A tyrosine on one strand of the target, a DNA repair protein-like protein, stands out at this site: several side chains of the starting binder, a nanobody, gather around it.

Target sequence: MNSLTERKIQQLLGKKLFLRKICIPNVLMWRPHNTEYEADFIYFDLKTRYVTEVEIKTSIEDFRRDFKKNHQHDNCNIKYLYYAIPIEVYALNKTEVLDAIGNNGLILITYKVRKDGAIIEQVDFKKRAKARKGTIPLNQNKLEYFMKIGCMKWVNR

Starting nanobody: EVQLQASGGGFVQPGGSLRLSCAASGATEFLVLAGWFRQAPGKEREFVSAINLYIPDRHYYADSVKGRFTISRDNSKNTVYLQMNSLRAEDTATYYCAWYDPRYDSSDFRYWGQGTQVTVSS

The predicted pose of the binder on its target:
């Protein structure tokens, strides 16, 4: 089944956010206890320097699998966590999705018809994430590191 | 507005086939997803199948109907079909077509047909 890919959703997010945010796909994030995980997508602005993480799920099965294992979205800089999923996944599983994400946010990938009749995929921030407690902004060293890695991640895709 | 006309129900023996149709008319350009739901007496309405109206490769089936039912649409994107093969007694229900408009923040599909009865019985 050919559906929206993680790569395509990352491109849509980047295009939506690039004017105001530094966006980075597939980036290693540090966890407590000297471990790490790979975030599907993060973004932040240069003023506040708090990180938003976006977990991308392309199917209901992929979404369900995420909630069955110990979650690792516990980097101290992540103020907001969003789940990004196709509109079809949400529309067909609305109650399950909303219950599972709790206070976290929801981004829907949907469709819009342009003035010339062309159909384009679009990013819709459906539910605002609640701020997570105990988070801190990026310090200068982490900011500089992420800005450098961000360039590399988009080039090496 | 959007009006939906569902048809194609009927009586059939176990193992038989039926094809349901759902035609949409009116302001359809914002609709993204079309689907089929069913409700048996004494049960809650359940999802059967759905198809994306712009990207037809994105289609979805409830586990109970996978491999037996096929959803499709015509080139105009105004008619959706459900081909039901290898029908079982458990498939007996009123079948409803529904079309999803992402502009509305509702809990369910926005537009619904009247329903068509499917009865599978010897």
């Amino acid at each position: 089944m050919n559906s929206l890919t993680e790569r395509k959703i990352q491109q849509l997010l980047g295009k939506k956010l690039f004017l105001r945010k530094i966006c980075i796909p597939n980036v290693l994030m540090w966890r407590p206890h000297n471990t790490e995980y790979e975030a599907d997508f993060i973004y932040f602005d240069l003023k506040t320097r708090y990180v938003t993480e976006v977990e991308i799920k392309t199917s209901i099965e992929d979404f369900r699998r995420d909630f069955k294992k110990n979650h690792q979205h516990d980097n101290c800089n992540i103020k907001y966590l969003y789940y990004a999923i196709p509109i079809e996944v949400y529309a067909l599983n609305k109650t399950e999705v909303l219950d599972a994400i709790g206070n976290n946010g929801l981004i829907l990938i949907t469709y819009k018809v342009r003035k010339d009749g062309a159909i384009i995929e679009q990013v819709d921030f459906k539910k605002r994430a609640k701020a997570r407690k105990g988070t801190i902004p990026l310090n200068q060293n982490k900011l500089e590191y992420f800005m450098k890695i961000g360039c590399m991640k988009w080039v090496n895709r | 507005e959007v009006q939906l006309q569902a048809s194609g129900g009927g009586f059939v023996q176990p193992g038989g086939s039926l094809r349901l149709s759902c035609a949409a008319s009116g302001a359809t350009e914002f609709l993204v997803l079309a689907g089929w739901f069913r409700q048996a007496p004494g049960k809650e309405r359940e999802f059967v199948s759905a198809i994306n109206l712009y990207i037809p490769d994105r289609h979805y089936y409830a586990d109970s109907v996978k491999g037996r039912f096929t959803i499709s649409r015509d080139n105009s994107k105004n008619t959706v079909y459900l081909q039901m093969n290898s029908l079982r007694a458990e498939d007996t229900a009123t079948y409803y077509c529904a079309w999803y408009d992402p502009r509305y923040d509702s809990s369910d599909f926005r537009y619904w047909g009247q329903g068509t009865q499917v009865t599978v019985s010897s």

That tyrosine is target Y111, and a nearby target helix presents E88 and L92. Numbering runs sequentially along each chain, without an antibody scheme. Every structure and binding outcome here is a computer prediction, not a measurement. Each variant is made from, and compared with, the best design so far, called the working design.

## Variant 1: S106P

Q: Would S106P, in the binder's CDR3 loop, tighten or loosen the predicted grip on the target?

A: Neither, likely. Serine makes no lasting target contact here, nor does proline, so there seems little to gain or lose. The starting nanobody remains the working design.

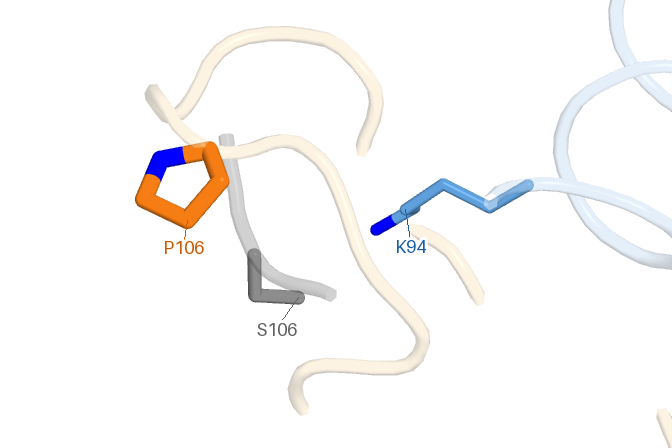
S106P with target K94, showing the old side chain in gray, the new in orange and the target residue in blue. Throughout, dashed lines are the polar contacts of just the one model drawn; a bond that most other predictions lack is treated as absent in the text.

## Variant 2: F30G, I55Y, S107E

Q: Would F30G in CDR1, I55Y in CDR2 and S107E in CDR3 leave the nanobody binding any differently?

A: Yes, more strongly, by prediction. Binder I55 rests only against target Y111, whereas tyrosine also reaches target N2, S3, L4 and E121, hydrogen bonding to the last. Binder E107 keeps the backbone hydrogen bond to target K94 and adds packing against it. Position 30 has no stable contact either way. The tyrosine's broad ring and hydroxyl plausibly help, though the changes are not tested apart. All three carry forward.

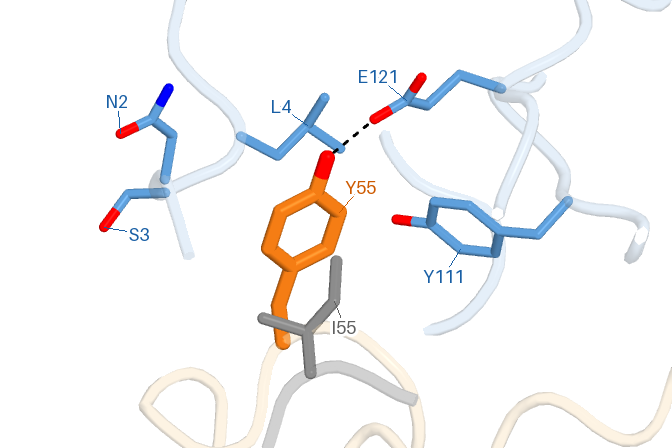
I55Y with target N2, S3, L4, Y111 and E121.

## Variant 3: Y55G, R58K, E107S

Q: Y55G and R58K in CDR2, with E107S: keep or toss, binding-wise?

A: Toss; predicted binding worsens. Glycine gives up the tyrosine's packing and hydrogen bond, although binder P56 takes over some contacts. Binder R58 lies against target L4, P86 and E88, forms a salt bridge with E88 and hydrogen bonds to the backbone of target T58. Lysine, despite its matching charge, only grazes T58 and E88. Serine retains the backbone bond to target K94 without the packing. Any of these losses could contribute.

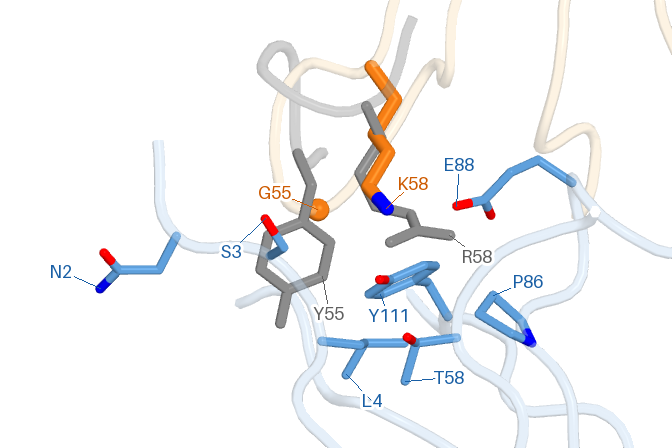
R58K and Y55G with target L4, T58, P86, E88 and Y111.

## Variant 4: R58Y, S106G, E107Q

Q: Do R58Y, S106G and E107Q make this nanobody a weaker binder?

A: Yes, far weaker in the prediction. Binder Y58 meets target S3 and L4 and hydrogen bonds to the L4 backbone, but the arginine's links to target T58, P86 and E88 disappear. Both CDR3 positions keep their backbone bonds to target K94, though 107 stops packing there. The missing salt bridge is a likely contributor, and the working design stands.

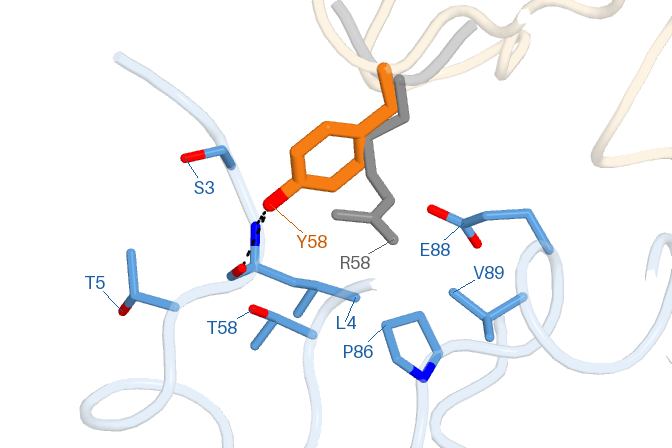
R58Y with target S3, L4, T58, P86 and E88.

## Variant 5: L33K

Q: In your opinion, does L33K in CDR1 push the computed affinity up or down?

A: Down, by a long way. Binder L33 sits against target E88, so a lysine might seem a natural partner, yet the variant finds no reliable placement on the target. With no new contacts to inspect, one can only infer that a long, charged side chain is hard to accommodate here. The change is dropped.

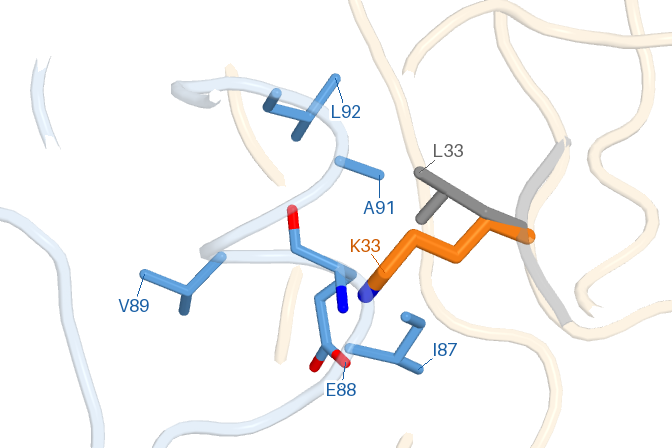
L33K laid onto the earlier design's pose, with target I87, E88, V89, A91 and L92.

## Variant 6: Y54D, Y55E, S106F

Q: How do Y54D and Y55E in CDR2, with S106F, alter the way the binder recognises the target?

A: Predicted recognition worsens sharply, and no dependable bound arrangement emerges. In the working design, binder Y54 covers target Y111, V113 and I119, binder Y55 bonds to target E121, and binder S106 makes a backbone bond to target K94. Replacing two rings with acids near a largely nonpolar patch and a glutamate probably hurts, though the phenylalanine may too. None is kept.

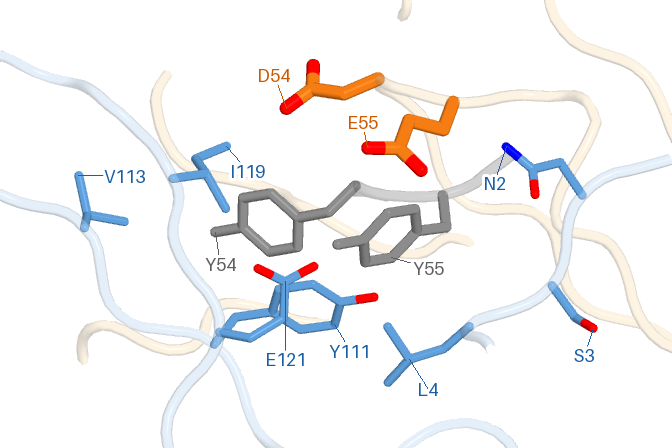
Y55E and Y54D with target L4, Y111, V113, I119 and E121.

## Variant 7: Y54F, Y55E, E107I

Q: Would Y54F, Y55E and E107I tighten or loosen the modelled grip?

A: Loosen it. Binder F54 and I107 preserve their predecessors' contacts. Binder E55 hydrogen bonds to target Y111, but loses the ring's packing and brings a negative charge close to target E121. That makes position 55 the likeliest source of the decline, and the variant is set aside.

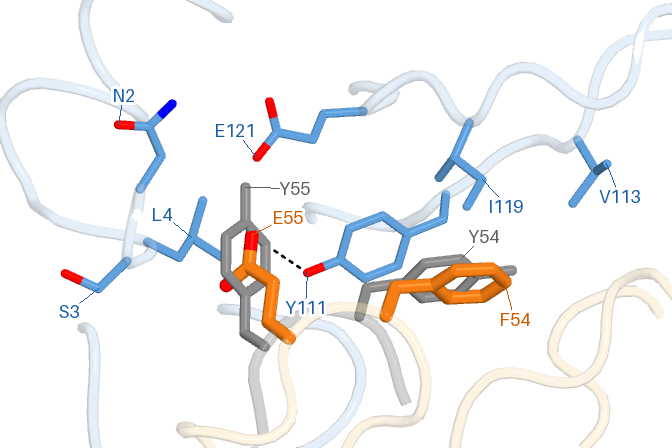
Y55E and Y54F with target L4, Y111, V113, I119 and E121.

## Variant 8: Y54I

Q: Would Y54I leave the nanobody binding any differently from the working design?

A: Yes, it is predicted to bind more strongly. Isoleucine stays against target Y111 and I119 while giving up the tyrosine's contact with target V113. A compact hydrophobic side chain apparently suffices on this strand surface, although the contacts do not show why it does better. Y54I joins the working design.

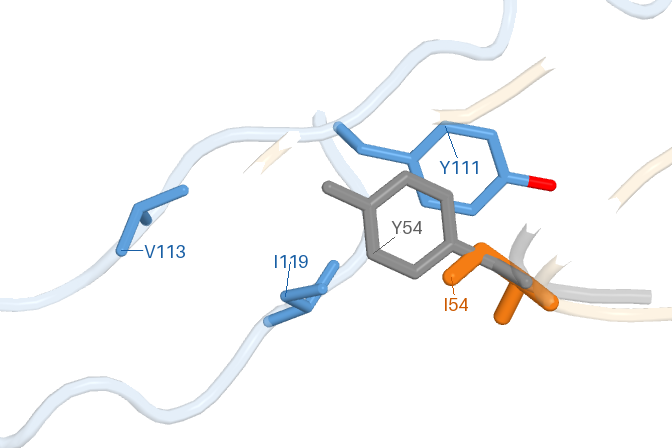
Y54I with target Y111, V113 and I119.

## Variant 9: V32I, Y55H, E107Y

Q: V32I in CDR1, with Y55H and E107Y: keep or toss?

A: Toss; computed binding worsens greatly. Binder I32 adds target I119 to its Y111 contact, and binder Y107 spreads over target I87, Y90, L108 and K126, hydrogen bonding to target D124. But histidine loses the tyrosine's contacts and merely brushes target E121. The nanobody shifts, parting binder R58 from the target T58 backbone and bringing binder D63 near the like-charged target E61. The added contacts seem unable to offset this disruption.

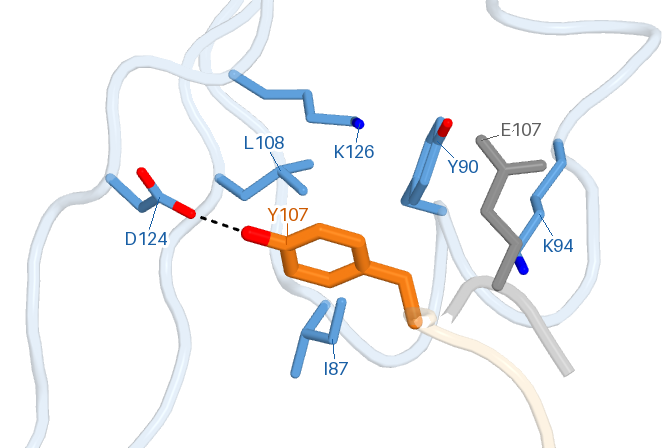
E107Y with target I87, Y90, K94, L108, D124 and K126.

## Variant 10: Y55T

Q: Does Y55T make this nanobody a weaker binder?

A: Yes, much weaker, as modelled. Threonine touches only target M1, giving up target N2, S3, L4 and Y111 and the hydrogen bond to target E121. Binder R58 also loses some packing. This single change suggests that a hydroxyl is not enough without the ring's reach and surface. Tyrosine stays.

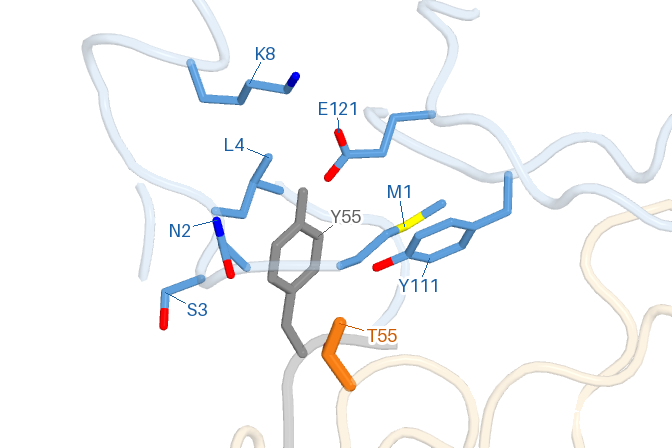
Y55T with target M1, N2, S3, L4, Y111 and E121.

## Variant 11: L33V

Q: What is your view: does L33V push the predicted affinity up or down?

A: Up. Valine rests against target E88 as leucine does, and binder D105 gains a backbone hydrogen bond to target K94. A smaller nonpolar side chain may let the loops settle better, though the local contacts offer no clear explanation. L33V carries forward.

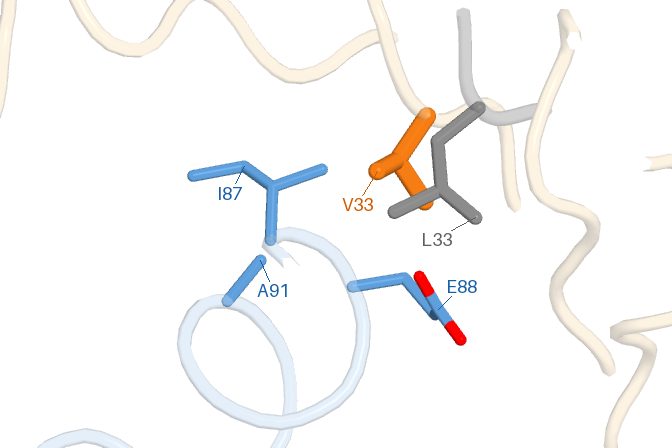
L33V with target I87, E88 and A91.

## Variant 12: L53F, R58G, D105E

Q: How do L53F and R58G in CDR2, with D105E in CDR3, alter recognition of the target?

A: Modelled recognition becomes far worse. Glycine forfeits the arginine's whole network, including the salt bridge to target E88. Binder E105 loses the aspartate's bonds to target Y90, K94 and K126, while position 53 has no firm contact before or after. The nanobody also moves on the target. Losing the arginine is a plausible cause, but is not isolated here. All three changes are discarded.

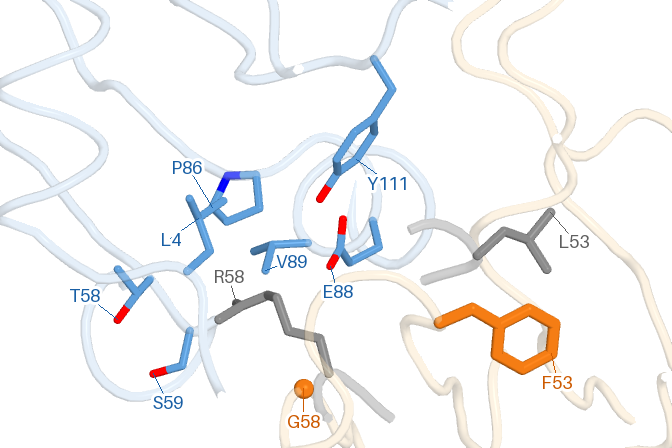
R58G and L53F with target L4, T58, P86, E88 and Y111.

## Variant 13: V32L

Q: Would V32L tighten or loosen the expected grip?

A: Loosen it, severely. Binder V32 touches both target I87 and Y111, whereas leucine keeps only Y111. The nanobody repositions, and binder A50, N52 and R58 lose packing on the target helix. Perhaps the longer side chain fits poorly beside the target's ring and displaces the binder. Valine is retained.

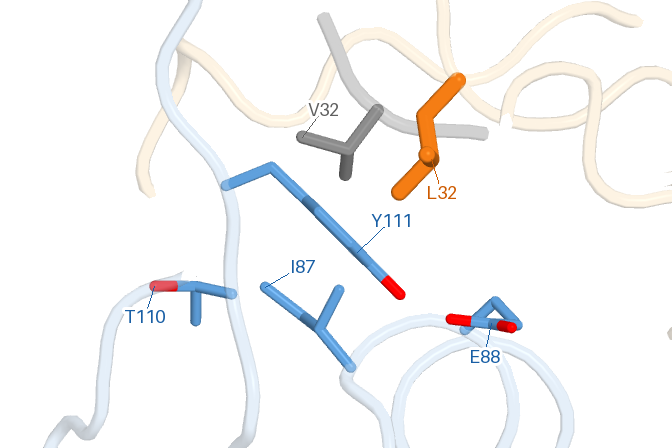
V32L with target I87, E88, T110 and Y111.

## Variant 14: P102G

Q: Would P102G in CDR3 leave the nanobody binding any differently?

A: Yes, far more weakly, by prediction. Proline only skims target I87 and K126, and glycine only skims target Y111, so direct contacts explain little. The binder shifts, and scarcely seems to profit from a new salt bridge between its E107 and target K126. Glycine may leave the loop too flexible. The working design is unchanged.

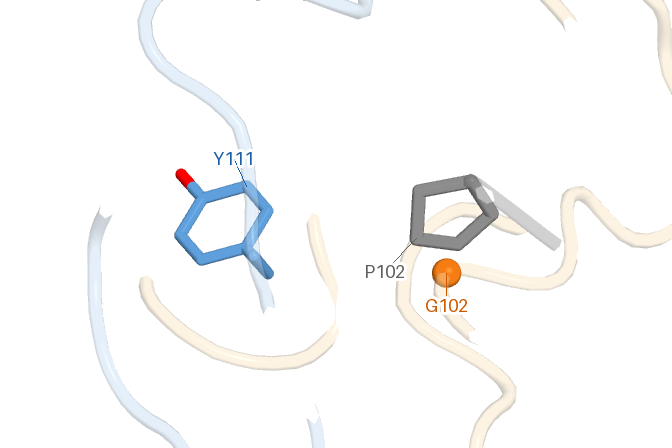
P102G with target Y111, the old binder laid onto the new pose.

## Variant 15: D105N

Q: D105N: keep or toss, binding-wise?

A: Either. Predicted binding is about the same. Asparagine loses the aspartate's salt bridge to target K126 and hydrogen bonds to target Y90 and K94. New packing elsewhere, including binder R103 on target V113, may compensate. The salt bridge appears dispensable, but with nothing gained the working design keeps D105.

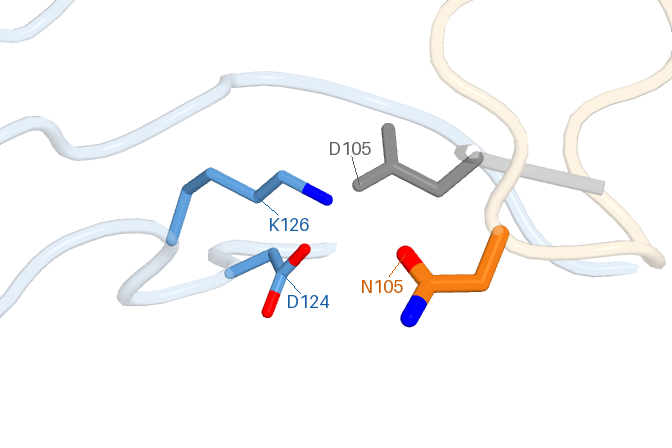
D105N with target D124 and K126, the old binder laid onto the new pose.

## Variant 16: D57R

Q: Does D57R in CDR2 make this nanobody a weaker binder?

A: Yes, it is predicted to be weaker. Binder D57 hydrogen bonds to target S3, whereas arginine only just reaches target N2. A short hydrogen bond acceptor may suit the target's amino-terminal stretch better than a long, positive side chain. Aspartate remains.

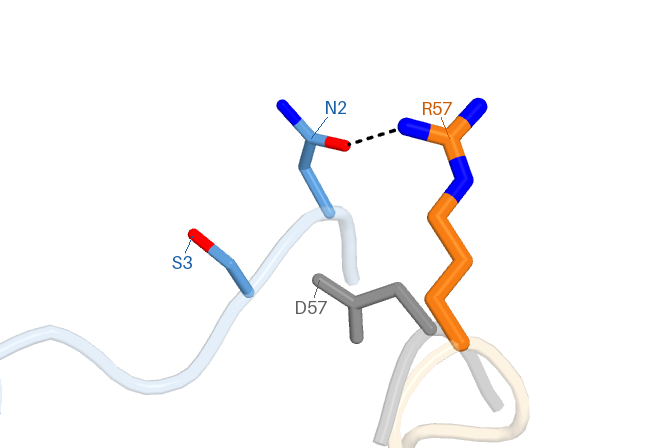
D57R with target N2 and S3.

## Variant 17: Y100I, P102A, D108E

Q: Would you say that Y100I, P102A and D108E, all in CDR3, push the computed affinity up or down?

A: Up. Binder Y100 lies against target I87 and A91, while isoleucine hardly meets A91. Alanine trades the proline's glancing contacts for packing on target Y111, and position 108 stays at the fringe of target K94. The nanobody shifts, exchanging some packing for new contacts, including binder V32 with target I119 and binder Y60 with target V89. The benefit may lie in this reseating, with no single change demonstrably responsible. All three carry forward.

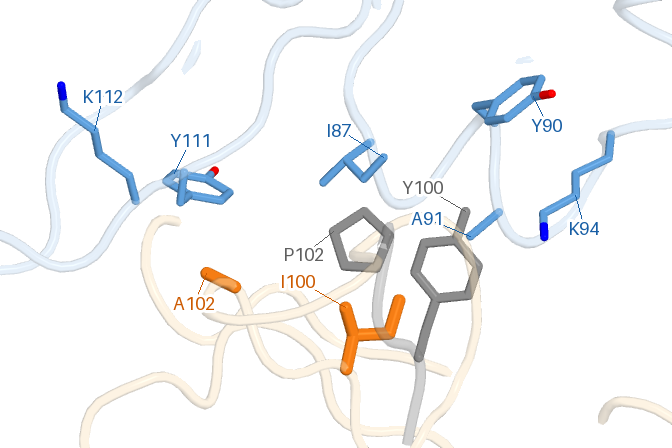
Y100I and P102A with target I87, Y90, A91, K94 and Y111.

## Variant 18: V32Y

Q: How does V32Y alter the way the binder recognises the target?

A: Predicted recognition worsens. Tyrosine keeps the valine's contact with target Y111 but swaps target I119 for I87, and binder S106 loses its hydrogen bond to target T110. A larger residue again seems to fit less well, though size cannot be the whole story, since leucine costs more in its earlier setting. The change is dropped.

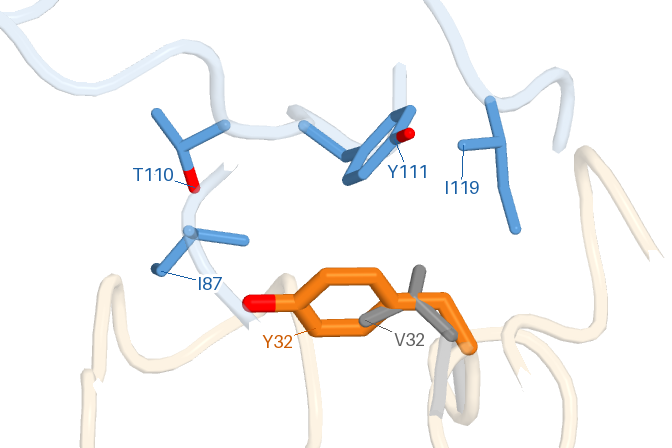
V32Y with target I87, T110, Y111 and I119.

## What the predictions favor

The best design overall is variant 17, predicted to bind far better than the start. It carries F30G, L33V, Y54I, I55Y, Y100I, P102A, S107E and D108E.

Final sequence: EVQLQASGGGFVQPGGSLRLSCAASGATEGLVVAGWFRQAPGKEREFVSAINLIYPDRHYYADSVKGRFTISRDNSKNTVYLQMNSLRAEDTATYYCAWIDARYDSEEFRYWGQGTQVTVSS

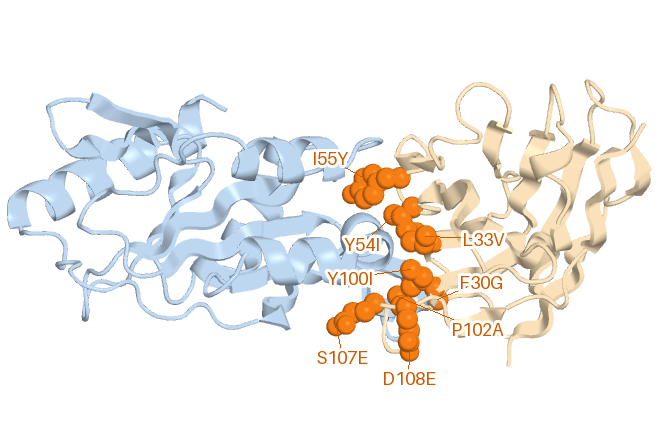
The whole final complex, with the target pale blue, the binder pale orange and side chains that differ from the start as orange spheres.

The predictions favor a binder that surrounds target Y111 with packing and gives target E88 polar partners. CDR2 supplies much of this: a compact hydrophobic isoleucine at 54, a tyrosine at 55 spanning the target's amino terminus and E121, an aspartate at 57 for target S3, and an arginine at 58 linking target E88 with the T58 backbone. The case for that arginine rests on combined changes. Binder N52 and Y60 also bond to target E88, and binder F47 and F109 cover target L92, but these four are never varied.

In CDR1, valine is favored at both 32 and 33. In CDR3, the best design sets alanine 102 against target Y111 and glutamate 107 against target Y90 and K126, though each arrives alongside other changes.

The predictions argue against enlarging binder position 32, placing lysine at 33, arginine at 57 or glycine at 102, and replacing either Y55 or R58. They also suggest keeping the binder's acidic side chains away from target E121.